The target was a chemoreceptor zinc-binding domain-containing protein from Pseudomonadota.

Target sequence: MNFLEIISAHVRWKQRLLDYIADSSEKLDPALVGADDHCKLGKWIYGEGQAYAGLPHFEKVRAEHANFHKHAAAVVTFVNLGDHATAQQVLNGEYAKTSNSLKREIIVLAQEVGATPEP

Starting antibody Fv (heavy chain HC, light chain LC, each numbered sequentially): VH: EVQLVESGGGLVQPGGSLRLSCAASGFTFSRSFMNWVRQAPGKGLEWVGEIQTSFVGGTTHYAESVKGRFTISRDDSKNSLYLQMNSLKTEDTAVYYCARLAEPFSFRPTDQDYFAPWGQGTTVTVSS VL: DIVMTQTPLSLSVTPGQPASISCKSSQSVKDIDGTIDLNWVLQKPGQSPQRLIYELSKRDSGVPDRFSGSGSGTDFTLKISRVEAEDVGVYYCMQDFDLYTFGQGTKLEIK

Predicted complex (target, then binder):
Amino acid sequence: MNFLEIISAHVRWKQRLLDYIADSSEKLDPALVGADDHCKLGKWIYGEGQAYAGLPHFEKVRAEHANFHKHAAAVVTFVNLGDHATAQQVLNGEYAKTSNSLKREIIVLAQEVGATPEP
Amino acid sequence: EVQLVESGGGLVQPGGSLRLSCAASGFTFSRSFMNWVRQAPGKGLEWVGEIQTSFVGGTTHYAESVKGRFTISRDDSKNSLYLQMNSLKTEDTAVYYCARLAEPFSFRPTDQDYFAPWGQGTTVTVSS
Amino acid sequence: DIVMTQTPLSLSVTPGQPASISCKSSQSVKDIDGTIDLNWVLQKPGQSPQRLIYELSKRDSGVPDRFSGSGSGTDFTLKISRVEAEDVGVYYCMQDFDLYTFGQGTKLEIK
């Protein structure tokens, strides 16, 4: 998976959460959704991506990605409790803010990685 | 070349202990999540456990069948993975593999060669 | 734990004929980003396991295009379009969505 695929995947996250608000018959686990170390970007951040930990935007991507997962897990939690109104508020509020910030930070980090000579 | 080499297998009695080692080369071990997988004689593959990198605190996870008895550790300065097995049972008899199971990701447009390497295995026999 | 169930457990195939192996998960292995965390692993006789397919349908480097993975929901399939003698061994599906779980294996033999 490359960075273009990661950007596309984050677009699909919003639609998946909207779909979950509409139909939660197949339950999502908030603990799995909230973990920032099991997804492809997270495994990279805590694995091979550490080769780039000195780049200016690496920590910003890590922190925003962790927050992104936290807010996604909150949406799932409220749907599972039957509070769809609060789930929608989180999706349109803190989730959306973090998602947009994360996309910007990923783009900047990808440019920094592209400017770094390969080892 | 990417290589994983297990060692430390042998014959041990029930209730005994054994420590397996896995030597890694050809890739950046300190940035890799590592796994142990076992295969009992004539049986299928069974995941034993995972250790993550120091960058997420070296977190470990275990299969329920070994939890509390087995401990995974790593020494990144030696490119080595370990499995400490205590309170061994006859059902722990197996070939033990170390493996890199996690799927790669890269920001670069060019694909990096990523291997999901498995070692050759080391045999543990638990019997009276 | 996510249980992976394979069928059949044993398969005998005439060389040049197709083969199909099914795998069913006890729950979804679709990550919220849309990727399907399903893998196929081959263990040839006397050898260590090797991965063939990851993320449902992506072939690992050096894996022939006669191998294809597919599926939807909780039902997954590995197909070999034309079985060759070198394809003998035990095939495992594996999920890496929530830790790791292997199917029981499917032994492929040549008639």

Structures and effects alike were computed rather than measured, by comparing how a model rated each predicted interface.

Step 1 made HC V56F + HC S106N + LC K58Y, and predicted binding was far weaker. HC Val56 had rested against target Tyr46, HC Ser106 had shared a backbone hydrogen bond with target Met1, and LC Lys58 had only grazed the target. All three side chains grew bulkier, but the variant could not be placed reliably, so crowding remained a guess.

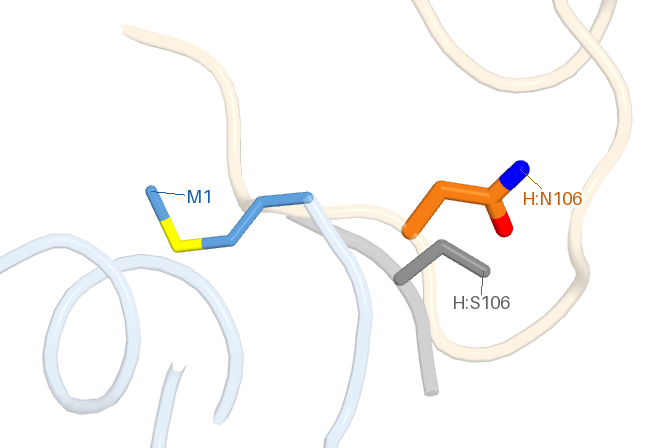
HC S106N beside target Met1, with the old side chain gray, the new one orange and the target blue. The close-ups each come from a single predicted structure, whose polar contacts are dashed; the text counts only contacts that most of the models share.

Step 2, HC R31K, ranked far worse than the start. HC Arg31 had lain against target Gly47, Glu48, Gln50 and Ala51, with a salt bridge and a backbone hydrogen bond to Glu48. Lysine kept the charge yet gave no trustworthy complex, suggesting that positive charge alone was not enough here.

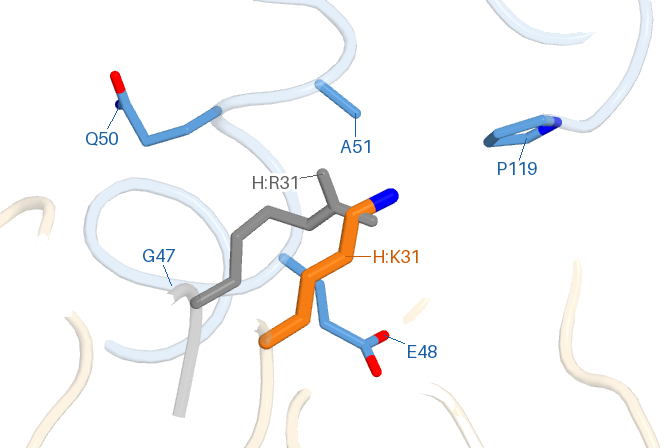
HC R31K with target Gly47, Glu48, Gln50 and Ala51.

In step 3, HC R108G was predicted to be harmless. HC Arg108 had hydrogen-bonded to target Tyr52 and the backbone of Val113 and Thr116, and formed a salt bridge with Glu118. Glycine held no steady contact, and the HC Arg31 backbone bond also went. The contacts did not explain why this cost so little. The start remained the current lead.

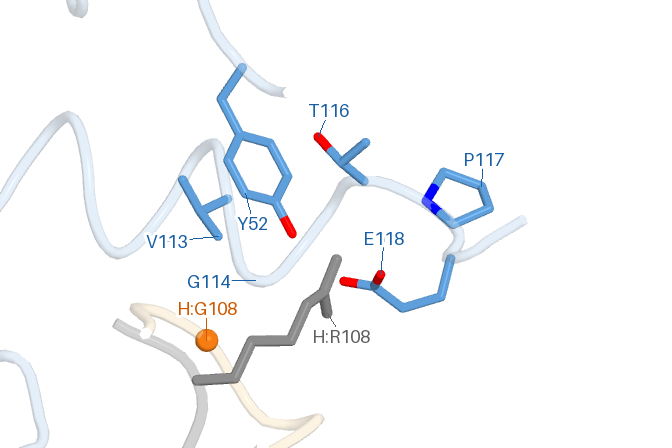
HC R108G with target Tyr52, Val113, Thr116 and Glu118.

Step 4 combined HC F55R + HC E103W + HC F107Y and was much less likely to bind, by the model. HC Phe55 had touched target Tyr46 and Gln50, and HC Glu103 target Lys40. HC Phe107 had occupied a hydrophobic target patch of Phe3, Trp44, Leu109, Ala110 and Val113. No dependable pose emerged, and no single mutation could be blamed.

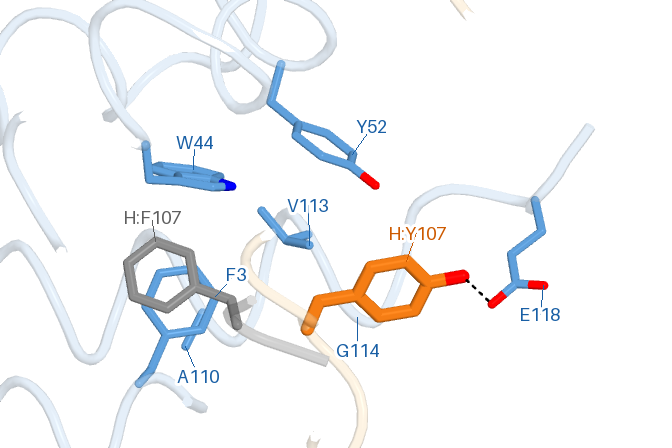
HC F107Y with target Phe3, Trp44, Tyr52 and Val113.

With LC D33N in step 5, predicted affinity held steady. The aspartate had sat against target Ala9 and Trp13; the similarly sized amide stayed on Ala9 and hydrogen-bonded to Trp13. The charge seemed dispensable, and the mutation was not kept.

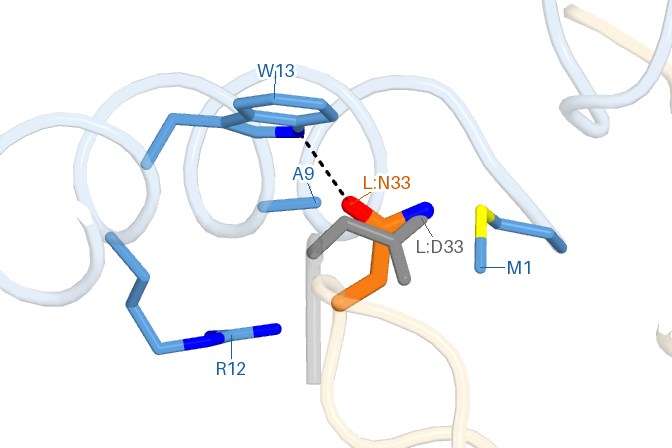
LC D33N with target Ala9, Arg12 and Trp13.

Step 6, HC F107N, ranked level with the current lead and was set aside. Asparagine left the hydrophobic patch to touch and hydrogen-bond with target Tyr52, while HC Arg31 lost its backbone bond. The new polar contact may have offset the lost packing.

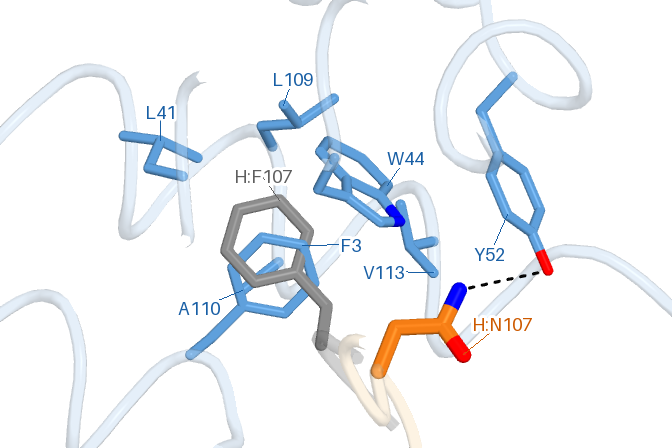
HC F107N with target Phe3, Trp44, Tyr52 and Val113.

Step 7 tried HC R31S, and predicted affinity fell sharply. The model found no convincing arrangement. Serine was probably too small to cover the target surface from Gly47 to Ala51; together with the lysine result, this hinted that arginine's flat end group mattered.

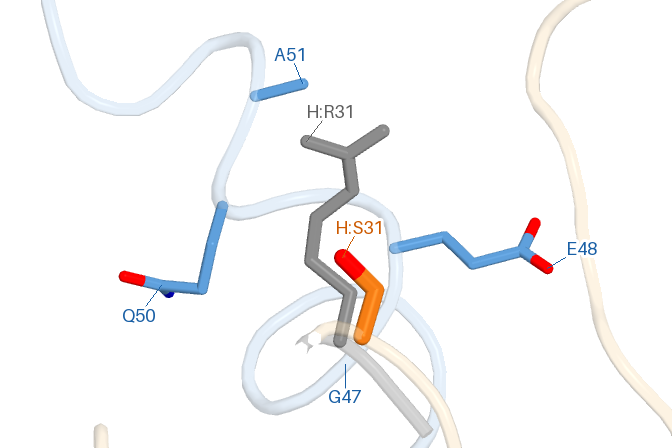
HC R31S with target Gly47, Glu48, Gln50 and Ala51.

LC S28D, in step 8, left predicted binding about the same. Serine had only brushed target Glu26, whereas aspartate formed a salt bridge with target Arg16. Meanwhile HC Phe33 came off target Tyr46 and LC Ile32 off target Val33, perhaps cancelling the gain. The start was retained.

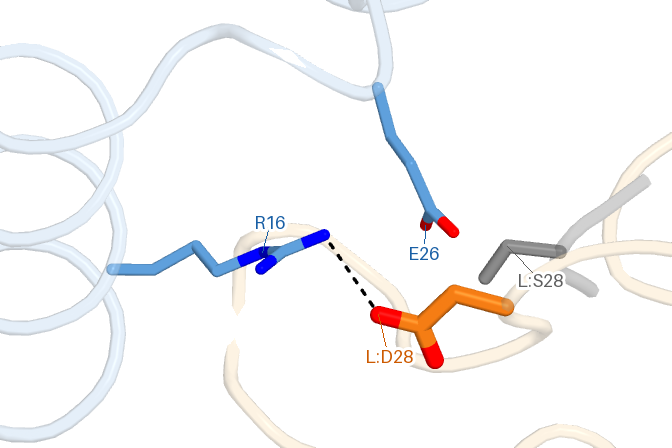
LC S28D with target Arg16 and Glu26.

Step 9 introduced HC F55Y + HC F107L + LC F97Y, and predicted binding was stronger. HC Tyr55 kept a ring on target Tyr46 and Gln50, and HC Leu107 covered the same hydrophobic patch as phenylalanine. LC Tyr97 settled onto target Leu32, which its predecessor had hardly reached. Elsewhere, HC Phe105 gained target Lys40 and lost Asn2, and HC Arg31 lost its salt bridge. Closer packing on Leu32 may have helped, although no mutation was tested alone. This variant became the current lead.

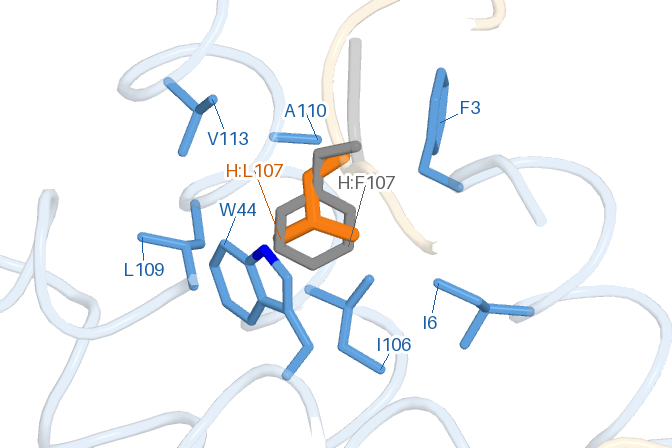
HC F107L with target Phe3, Trp44, Leu109, Ala110 and Val113.

In step 10, HC R31L + HC F105W + LC G34R was predicted to be very harmful. In the current lead, HC Arg31 still covered its stretch of target helix, HC Phe105 nestled among target Met1, Ile6, Lys40, Leu41 and Trp44, and LC Gly34 lay near target Ala9 and Arg12. Losing the arginine, crowding by tryptophan and repulsion from Arg12 were all plausible causes, with no reliable structure to separate them.

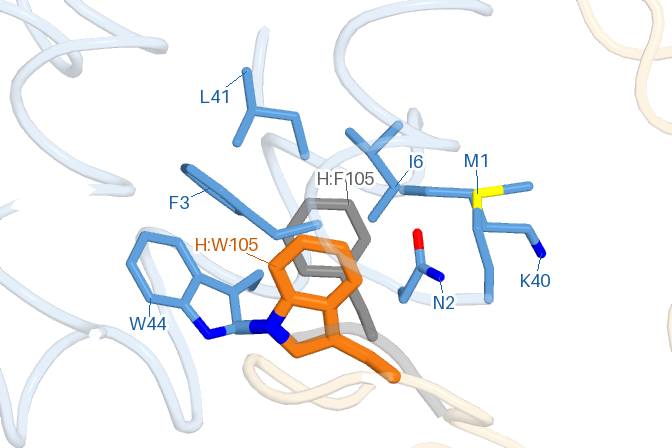
HC F105W with target Met1, Ile6, Lys40, Leu41 and Trp44.

Step 11, HC E103S + HC P104E + LC T35I, ranked worse. HC Ser103 offered target Lys40 a hydrogen bond in place of glutamate's salt bridge. HC Glu104, replacing a proline with little contact, pressed against the like-charged target Glu48. LC Ile35 touched target Met1 as threonine had, and HC Ala102 gained target Lys43. Poorer charge matching was a likely cause, though removing proline may also have loosened the loop.

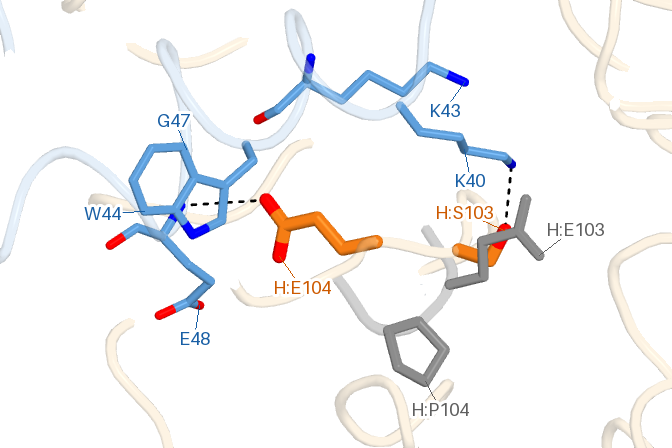
HC P104E and HC E103S with target Lys40, Lys43 and Glu48.

Step 12 made HC Q52N + HC T53F + LC I32W, and predicted affinity fell steeply. HC Gln52 had been marginal, but HC Thr53 had hydrogen-bonded to the backbone of target Tyr46, which a phenylalanine side chain cannot do. LC Ile32 had fitted against target Trp13, Cys39, Phe68 and His69, where tryptophan may have been too large. The variant's pose was too uncertain to check either idea.

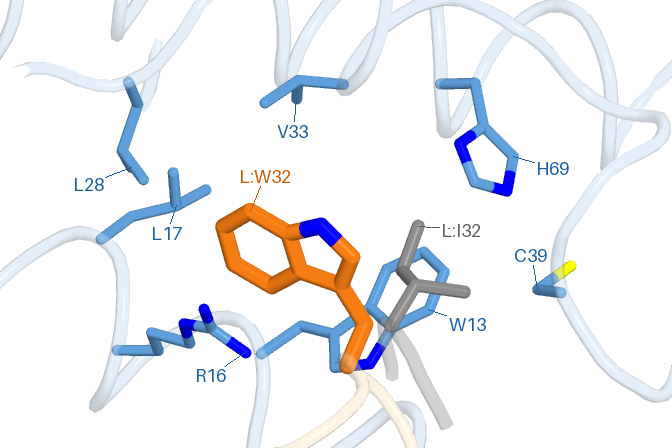
LC I32W with target Trp13, Leu17, Cys39 and His69.

With HC Q52K in step 13, predicted affinity rose. Glutamine had scarcely reached target Asp37; the longer, positive lysine lay against it and formed a salt bridge, the likely source of the gain. Other contacts shifted too. Target Lys40 exchanged HC Glu103 for LC Glu55 as its salt-bridge partner and came near the like-charged LC Lys58. LC Ile32 gained target Leu17, and HC Phe105 left target Met1. The mutation joined the current lead.

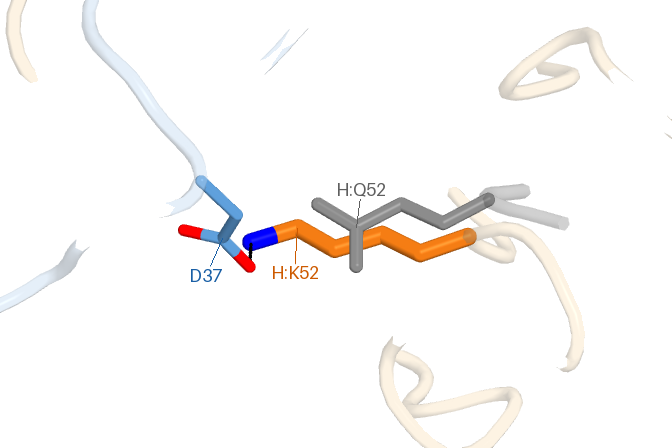
HC Q52K with target Asp37.

Step 14, HC R31H + HC A102Y + LC D98L, was predicted to be harmless and was not adopted. HC His31 stayed on target Gly47 and Glu48, touching Gln50 instead of Ala51, so its flat ring may have stood in for arginine. HC Tyr102 reached target Lys43 more fully than alanine, and HC Phe105 gained target Trp44. Against that, LC Leu98 lost the aspartate's contact with target Leu32, and hydrogen bonds to target Tyr52 and Arg16 disappeared. Gains and losses may have balanced.

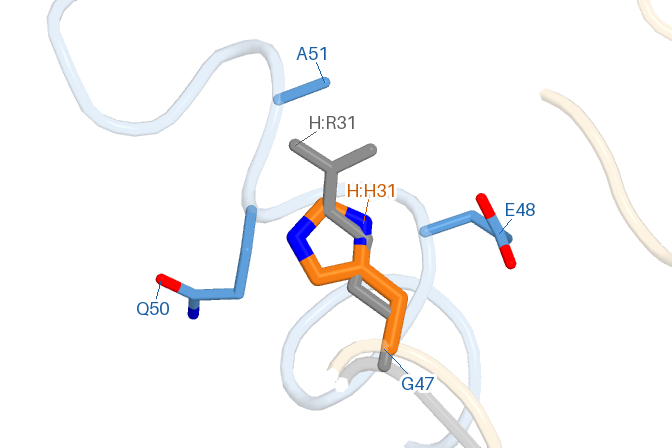
HC R31H with target Gly47, Glu48, Gln50 and Ala51.

In step 15, HC F33W + HC Y55V + LC D37E made the design far less likely to bind, by the model. HC Trp33 moved onto target Asp37 and Lys43, while HC Lys52 and HC Val56 lost their packing on Asp37, suggesting that the larger ring displaced them. HC Val55 still met target Tyr46 and Gln50, but without a ring. LC Glu37, at an already marginal position, made no lasting contact, and LC Asp96 lost its hydrogen bond to target His38.

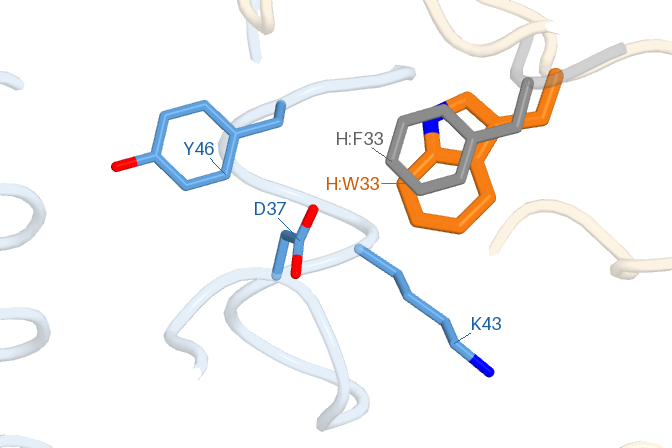
HC F33W with target Asp37, Lys43 and Tyr46.

Step 16 tried HC F105Y + LC D33E + LC Y97D, and predicted binding was weaker. HC Tyr105 kept target Lys40 and traded Lys43 for Met1 and Trp44. LC Glu33 gave up a backbone bond to target Arg12 for contacts with Ala9, Trp13, Cys39 and Lys40. LC Asp97 kept its backbone bond to target His38 but lost Leu32, and LC Ile32 lost target Leu17. These hydrophobic losses may have outweighed the additions.

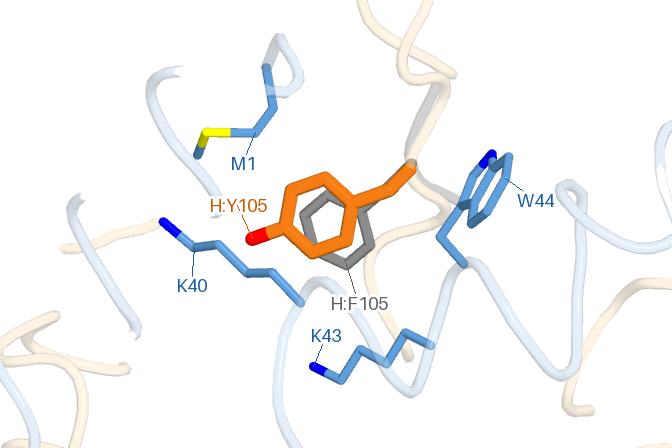
HC F105Y with target Met1, Lys40, Lys43 and Trp44.

Step 17, HC Y55D + HC V56I + HC F105I, ranked much worse. HC Asp55 remained on target Tyr46 and Gln50, adding a hydrogen bond to the latter. HC Ile56 kept valine's partners, and HC Ile105 traded target Lys43 for Met1 and Trp44. The contacts did not explain the drop; removing two aromatic rings and placing a charge against Tyr46 were possible costs.

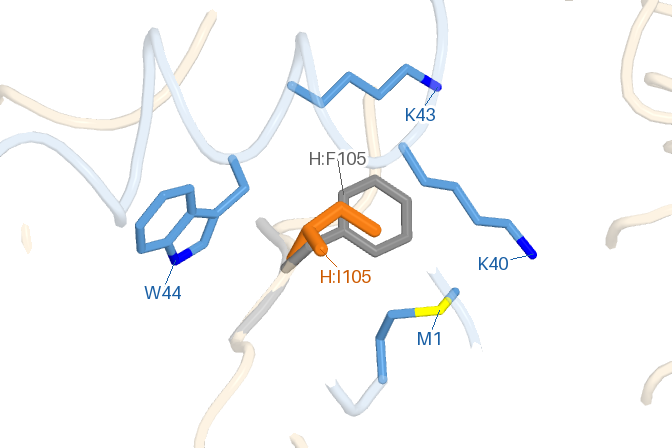
HC F105I with target Met1, Lys40, Lys43 and Trp44.

The best design overall came from step 13 and carried HC Q52K + HC F55Y + HC F107L + LC F97Y. It ranked far better than the start, and its interface was predicted with confidence.

Final design: VH: EVQLVESGGGLVQPGGSLRLSCAASGFTFSRSFMNWVRQAPGKGLEWVGEIKTSYVGGTTHYAESVKGRFTISRDDSKNSLYLQMNSLKTEDTAVYYCARLAEPFSLRPTDQDYFAPWGQGTTVTVSS VL: DIVMTQTPLSLSVTPGQPASISCKSSQSVKDIDGTIDLNWVLQKPGQSPQRLIYELSKRDSGVPDRFSGSGSGTDFTLKISRVEAEDVGVYYCMQDYDLYTFGQGTKLEIK

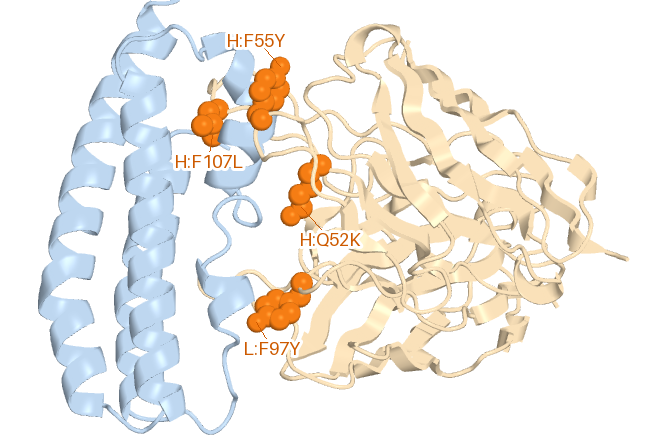
The final complex, with the target pale blue, the binder pale orange and the side chains that differ from the start as orange spheres.

On this target, the predictions favored a long, positive side chain at HC 52 to pair with target Asp37, the only gain traced to a single mutation. They favored arginine at HC 31 against the target helix around Gly47 and Glu48, with histidine tolerated in one combination. As a set, they preferred tyrosine at HC 55 on target Tyr46 and Gln50, leucine at HC 107 by target Phe3 and Trp44, and tyrosine at LC 97 on target Leu32. The small hydrogen-bonding HC Thr53 and the hydrophobic HC Val56, HC Phe105 and LC Ile32 also carried contacts, though they were only mutated in groups.

The predictions strongly disfavored lysine or serine at HC 31. Less directly, they argued against extra bulk at HC 33, HC 53 and LC 32, an acid facing target Glu48, and loss of the rings at HC 55 and LC 97. Many contacts did not make a residue essential: HC Arg108 could be removed, and HC 107 made polar, with little change in predicted binding.